# A nanobody against a DNA polymerase V subunit

How does a binder hold a surface where oily side chains, charges and exposed backbone lie side by side? Burying hydrophobic groups usually pays, but each polar group stripped of water needs a new partner. That was the problem posed by our target, the translesion error-prone DNA polymerase V autoproteolytic subunit from a Candidatus Dojkabacteria bacterium.

The target sequence: MHLIKPKKQQSKKQILFLSPVQAGFPNPADGDIESMLDLNEYLIEHPAATYFVKVKGNSMQDVHIYDGDILIVDRSLEPRHDAIVVASIDGDFTVKRLYKKDGKVKLIPANKDFSDITPKEYEDFQIWGVVKHVIHSY

The starting nanobody: QVQLVESGGGLVQVGGSLRLSCVVSGSIFSSDAVGWYRQAPGKRREMVADIMSNGITFYAGSVKGRFTISRDNAKKTSYLQMNNVKPEDTGVYYCRLSNVDSYWGQGTQVTVSS

The two are predicted to dock like this:
Amino acid sequence: MHLIKPKKQQSKKQILFLSPVQAGFPNPADGDIESMLDLNEYLIEHPAATYFVKVKGNSMQDVHIYDGDILIVDRSLEPRHDAIVVASIDGDFTVKRLYKKDGKVKLIPANKDFSDITPKEYEDFQIWGVVKHVIHSY
Amino acid sequence: QVQLVESGGGLVQVGGSLRLSCVVSGSIFSSDAVGWYRQAPGKRREMVADIMSNGITFYAGSVKGRFTISRDNAKKTSYLQMNNVKPEDTGVYYCRLSNVDSYWGQGTQVTVSS
């Protein structure tokens, strides 16, 4: 698992246009409200507990997480049912949807070509963190 | 019922050392991650250090190189060794036990004086 810790540095704010792009290009003079966006403030709620994780594989493609994407993972959050999580099973890390309901726990891929994972009692299973955002580059 | 009890807090001089302990009961412990968090007055609770069941550790940048987290599975205990403490280390320190669900202790006060 490749982990990147967010750097603490002064960010530059960028213009955030409120209008959808397909309705035409935004124009401040037309009342398309601009505000300032700092990506660190927007993406990172808990900097001390947040990591960037590079995705390997396609088990989550149906939720638009593809090989090579960067996940923004928060280790301080409580993992809820249906959250997308990074989990460890015997030291092997994986990204899955958490099923945590009715006393049952399993890891569900977002890809029909992959099988659900039910951690065995003898396995070292941990939820490492909750995925908050995905950065996809073309 | 899972219970976490922190101890070892108190007054420490700048540059000094302090060791916190978190004793866990009502859990297997060995398959859980243990985390230490702190909350200064008027601030949000922040992660300080975390140790996975397999021993891999993570640290906040503000404490890296000064604090060391460890665990003793036989005693169901995690330790946070705080060295070269600074005034900004002052706060209530909480232990967190996590796997699928999380459990928190009541906290122990650490006060760094000049």

Numbering runs sequentially along each chain and follows no antibody scheme. Every structure, and every verdict on whether binding rose, fell or held, came from computation rather than measurement. Each design was compared with its parent, the best design up to that point.

At the start, the nanobody's CDR2 and CDR3 loops met the target's D124 to W128 stretch and its neighbors, while framework residues Y37, R44 and M47 reached the target's S76, E45 and A49, respectively.

## The strand edge and the aromatic surface

The first design carried N99V and S102H, both in CDR3, and computed binding went down sharply. In the parent, N99 had hydrogen-bonded to the backbone of the target's F125 and I127, and S102 to the target's E78. Valine has no side-chain amide to offer a strand edge, which may have mattered. The mutant could not be placed reliably, so its own contacts were unknown.

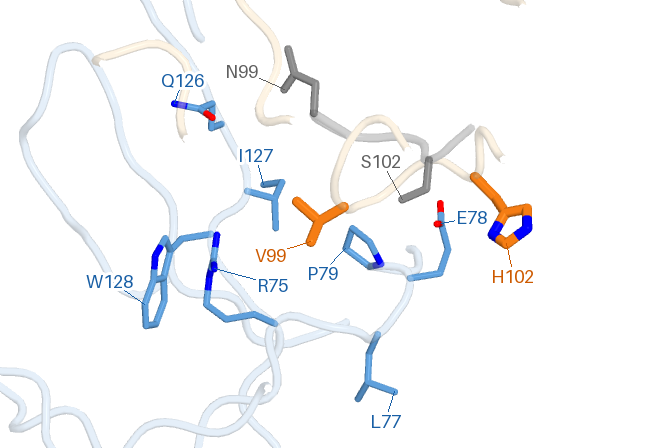
N99V and S102H are overlaid on the parent's pose near target E78, Q126 and I127, with old side chains gray, new ones orange and target residues blue. Dashes in these pictures mark polar contacts in a single prediction; the text follows the consensus of the predictions, so the two can differ.

S30K with F58E ranked far lower. S30, in CDR1, had no lasting contact, but F58, in CDR2, had nestled against the target's L3, Y51, R75 and W128. No dependable complex emerged, plausibly because a carboxylate suits that largely hydrophobic and aromatic patch poorly, even with an arginine nearby.

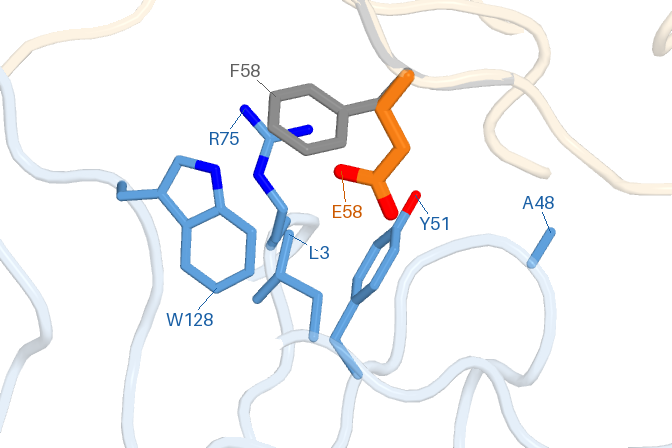
F58E is overlaid on the parent's pose among target L3, Y51, R75 and W128.

With M52A and S102A, the nanobody was much less likely to bind, by the model. M52, in CDR2, had rested on the target's F93 and W128. Alanine probably fell short of those rings, and at binder position 102 it removed the hydroxyl that had met the target's E78. The new pose was uncertain, and the two effects could not be separated.

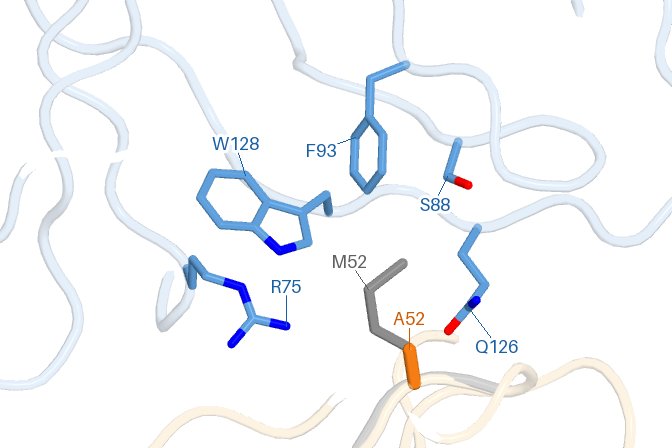
M52A appears in the parent's pose beside target F93, Q126 and W128.

S31T and S53T left computed binding about the same. Binder position 31, in CDR1, only grazed the target before and after. In CDR2, T53 still hydrogen-bonded to the target's D124 and Q126, although its backbone bond to Q126 was gone. Threonine keeps serine's hydroxyl, which likely explains the tolerance. The starting design remained the parent.

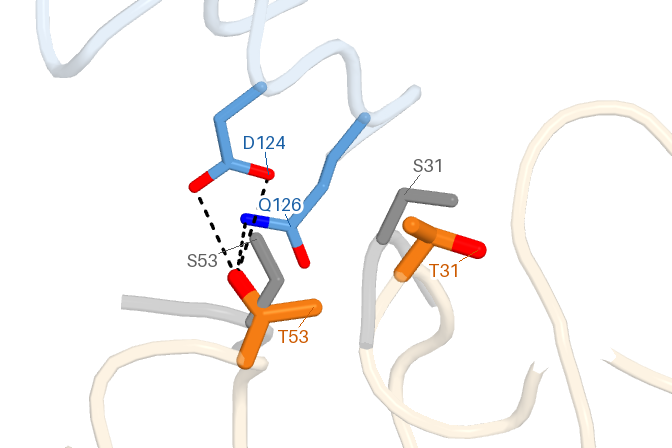
S53T and S31T are shown with target D124 and Q126.

S53A paired with S102N was computed to be strongly unfavorable. Alanine deleted the hydroxyl that had engaged the target's D124 and Q126, while asparagine enlarged the residue facing the target's E78. Losing the hydroxyl was a reasonable suspect, but with paired mutations and no trustworthy structure, that remained an inference.

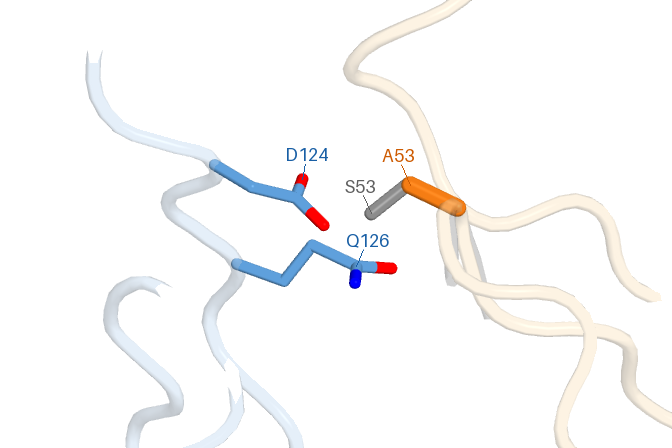
S53A is set into the parent's pose next to target D124 and Q126.

## The salt bridge and the rim

A design combining D50S, M52S, N54L and S102D was expected to be a far weaker binder. In CDR2, it gave up D50's salt bridge to the target's R75 and M52's reach toward the target's F93 and W128; N54 had only brushed the surface. Aspartate at binder position 102 may also have repelled the target's E78. No clear binding mode was found.

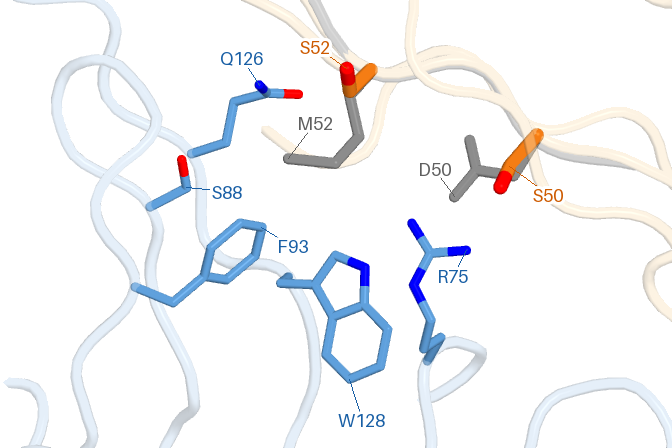
M52S and D50S are overlaid on the parent's pose near target R75, F93 and W128.

Computed binding dropped steeply with S31L and Y59M. S31 had skimmed the target's D124, F125 and Q126, and Y59, in CDR2, had just reached the target's Y51. The mutant had no reliable pose, and such light contacts did not explain so large a loss.

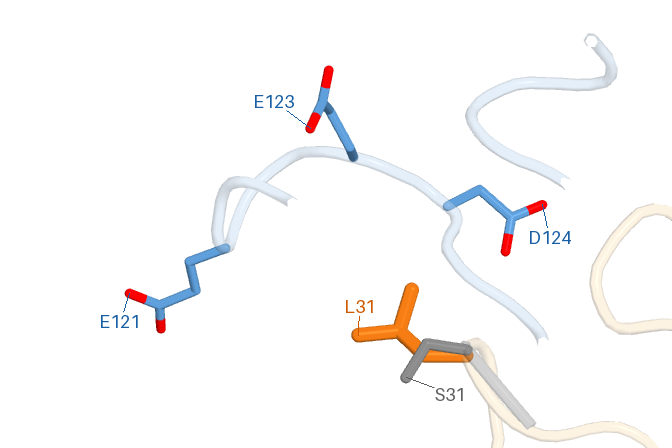
S31L appears in the parent's pose near target E121, E123 and D124.

## The hydrophobic patch under CDR3 and its surroundings

A33V and V100P together ranked far below the parent. A33, in CDR1, had made a backbone hydrogen bond to the target's Q126. The binder's V100 had lain against the target's K100, V105 and F125, with its backbone bonded to that lysine. Proline restricts the backbone and may have distorted CDR3, though the predicted complex was too uncertain to show this.

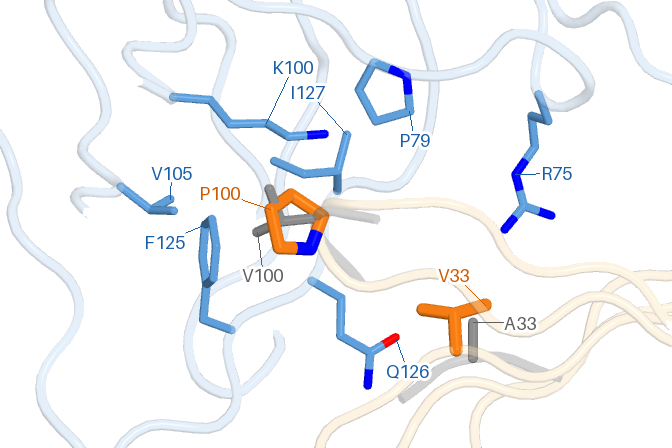
V100P and A33V are shown with target K100, V105, F125 and Q126.

F58Y, R96W, N99W and V100S made binding much less likely, by the model. In CDR3, R96 had hydrogen-bonded to the backbone of the target's R75, S76 and L77. Bulky tryptophans probably could not reproduce those bonds or N99's, and serine offered little to the target's V105 and F125. With no settled pose, the hydroxyl added at binder position 58 could not be judged.

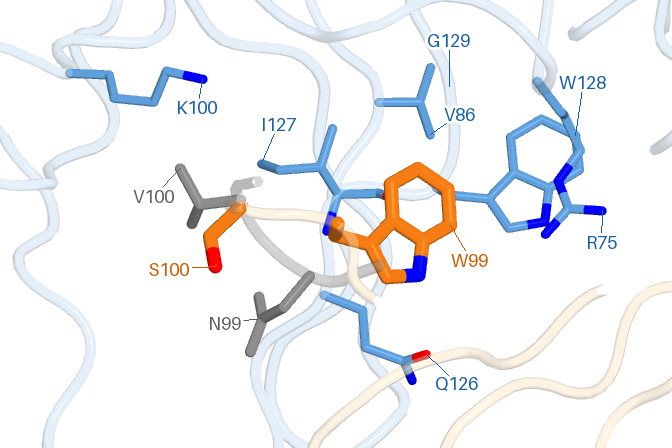
N99W and V100S are overlaid on the parent's pose near target K100, Q126, I127 and W128.

The set S30R, D50S, N54F and Y59E was computed to be highly unfavorable. Binder positions 30, 54 and 59 had made little or no contact, so the most evident loss was again D50's salt bridge to the target's R75. The mutant found no convincing placement, and new charge or bulk at the rim could also have contributed.

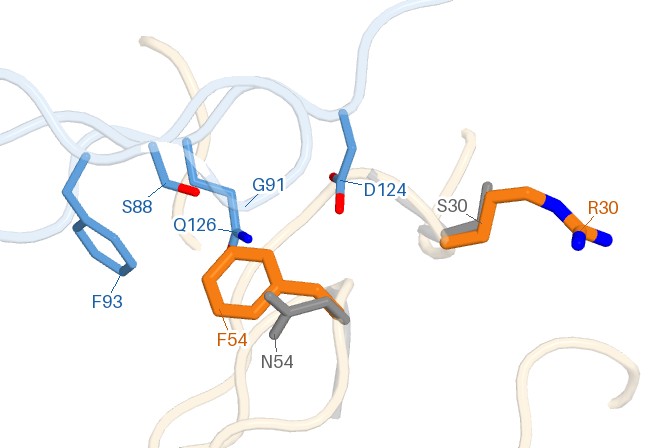
N54F and S30R appear in the parent's pose with target G91, F93, D124 and Q126.

With D32N, S53T, V100L and D101E, computed binding went up sharply. L100 kept valine's contacts and also reached the target's L98 and I127, suggesting that the longer side chain filled this hydrophobic patch more completely. T53 preserved serine's bonds, and N32, in CDR1, stayed at the fringe of the target's Q126. The binder's D101 had formed a salt bridge with the target's K100 while sitting near the like-charged E78; E101 hardly met either, perhaps giving up an attraction but easing a repulsion.

Nearby, the binder's N99 gained packing against target Q126 and a side-chain bond to the backbone of target I127, while R96 and S102 lost hydrogen bonds to target L77 and E78, respectively. Leucine was an appealing explanation for the gain, but it was not tested alone. All four mutations were carried forward in the new parent.

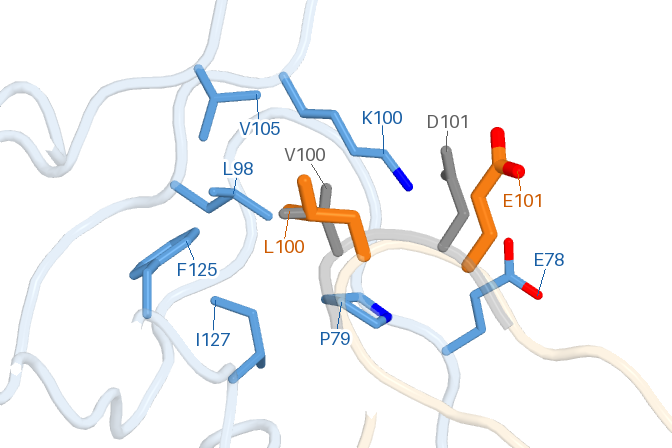
V100L and D101E are shown with target E78, L98, K100, V105, F125 and I127.

On that parent, N32Y, T53R, N99I and L100Q ranked far lower. They removed the hydroxyl serving the target's D124 and Q126 and the amide serving its strand backbone, and put a polar group where leucine had packed. Any of these could explain why the mutant lacked a credible pose.

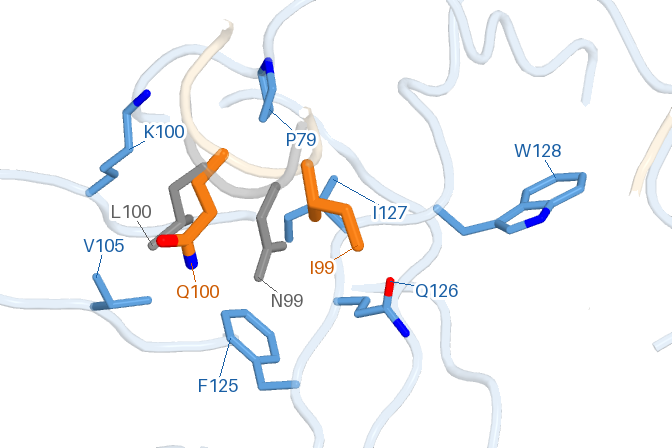
L100Q and N99I are overlaid on the parent's pose near target V105, F125 and I127.

The design with F58L, Y59W, R96P and L100P was expected to be a much weaker binder. It lost the ring that had lain against the target's Y51 and W128, the arginine bonded to the backbone of target R75 and S76, and the leucine on the hydrophobic patch. The prolines may also have reshaped CDR3, but its placement was unresolved.

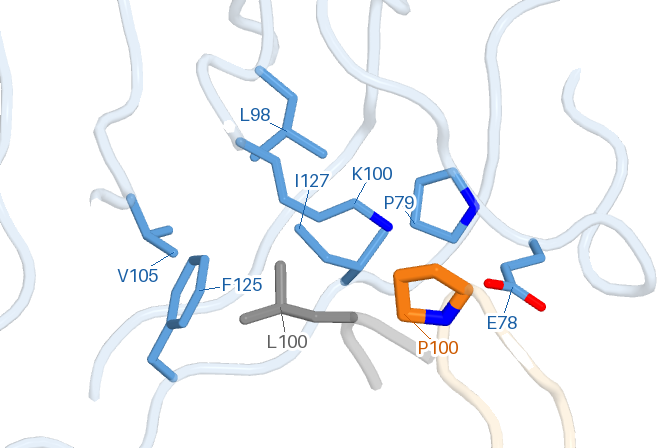
L100P appears in the parent's pose among target L98, K100, V105, F125 and I127.

## Around the target's Q126

A33I with N54S ranked higher. In the parent, A33 had only grazed the target's Q126, whereas I33 packed against it. N54 had lightly touched the target's G91, D124 and Q126, and S54 made no persistent contact. The added packing plausibly helped, although trimming position 54 may have too. Both mutations passed into the new parent.

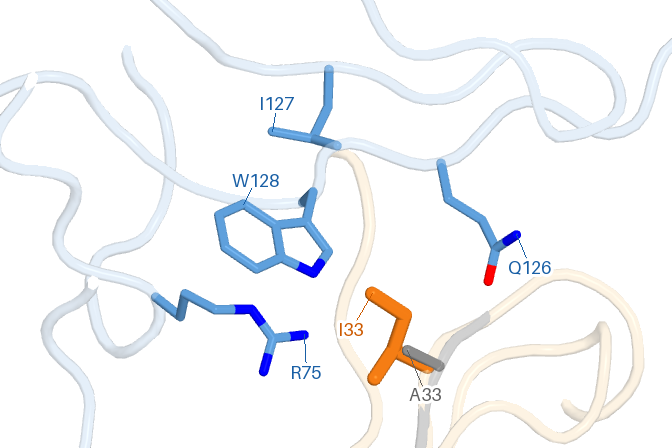
A33I is shown with target R75, Q126, I127 and W128.

D50L, T53I, L100I and S102D sent computed binding far down. The nanobody adopted a different pose: L50 lay against the target's G91 and F93, I100 merely brushed the target's K56, and I53 and D102 had no stable partners. Removing the salt bridge to target R75 and the hydroxyl bonded to target D124 and Q126 may have released the original orientation. The parent was retained.

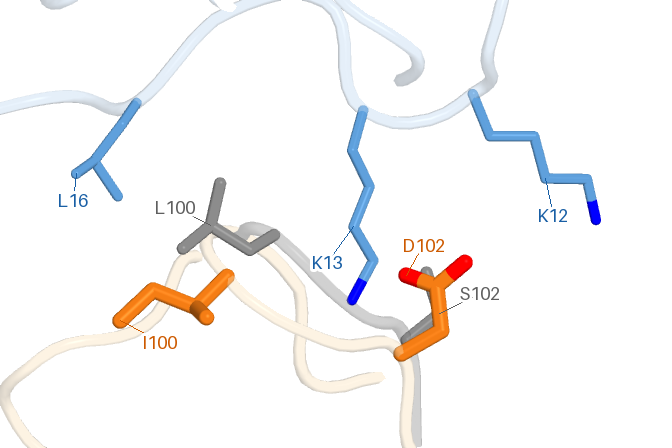
L100I and S102D are shown near target K12, K13 and L16, with the parent overlaid on the mutant's pose.

## What this surface asks of a binder

The best design overall carried D32N, A33I, S53T, N54S, V100L and D101E. It ranked far higher than the start, and its interface was predicted with confidence.

Its sequence: QVQLVESGGGLVQVGGSLRLSCVVSGSIFSSNIVGWYRQAPGKRREMVADIMTSGITFYAGSVKGRFTISRDNAKKTSYLQMNNVKPEDTGVYYCRLSNLESYWGQGTQVTVSS

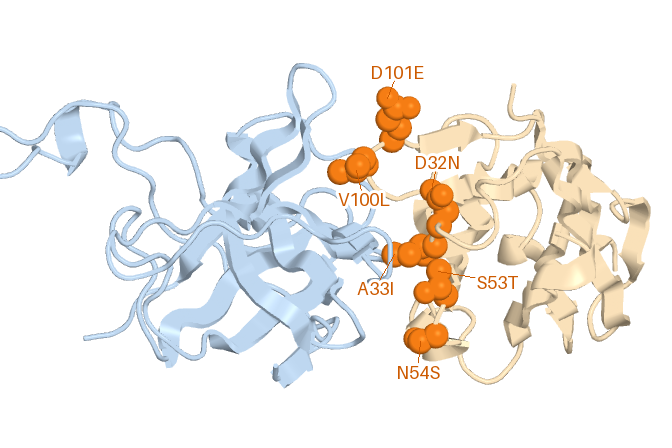
The whole final complex shows the target in pale blue and the binder in pale orange, with side chains that differ from the start as orange spheres.

Because mutations always came in groups, the lessons for single positions are inferences. The predictions favored hydrophobic side chains with enough reach: leucine at binder position 100 for the target's L98, V105, F125 and I127; M52 and F58 around the target's W128; and I33 against the target's Q126.

They also favored matched polar partners: D50 for the target's R75, a small hydroxyl side chain at 53 for the target's D124 and Q126, and R96 and N99 for exposed target backbone. The binder's framework Y37, R44 and M47 stayed in contact but were never varied.

The predictions argued against prolines in CDR3, small or polar replacements on the hydrophobic patches, and oily replacements for the polar anchors. Even lightly touching rim positions were not always safe to change.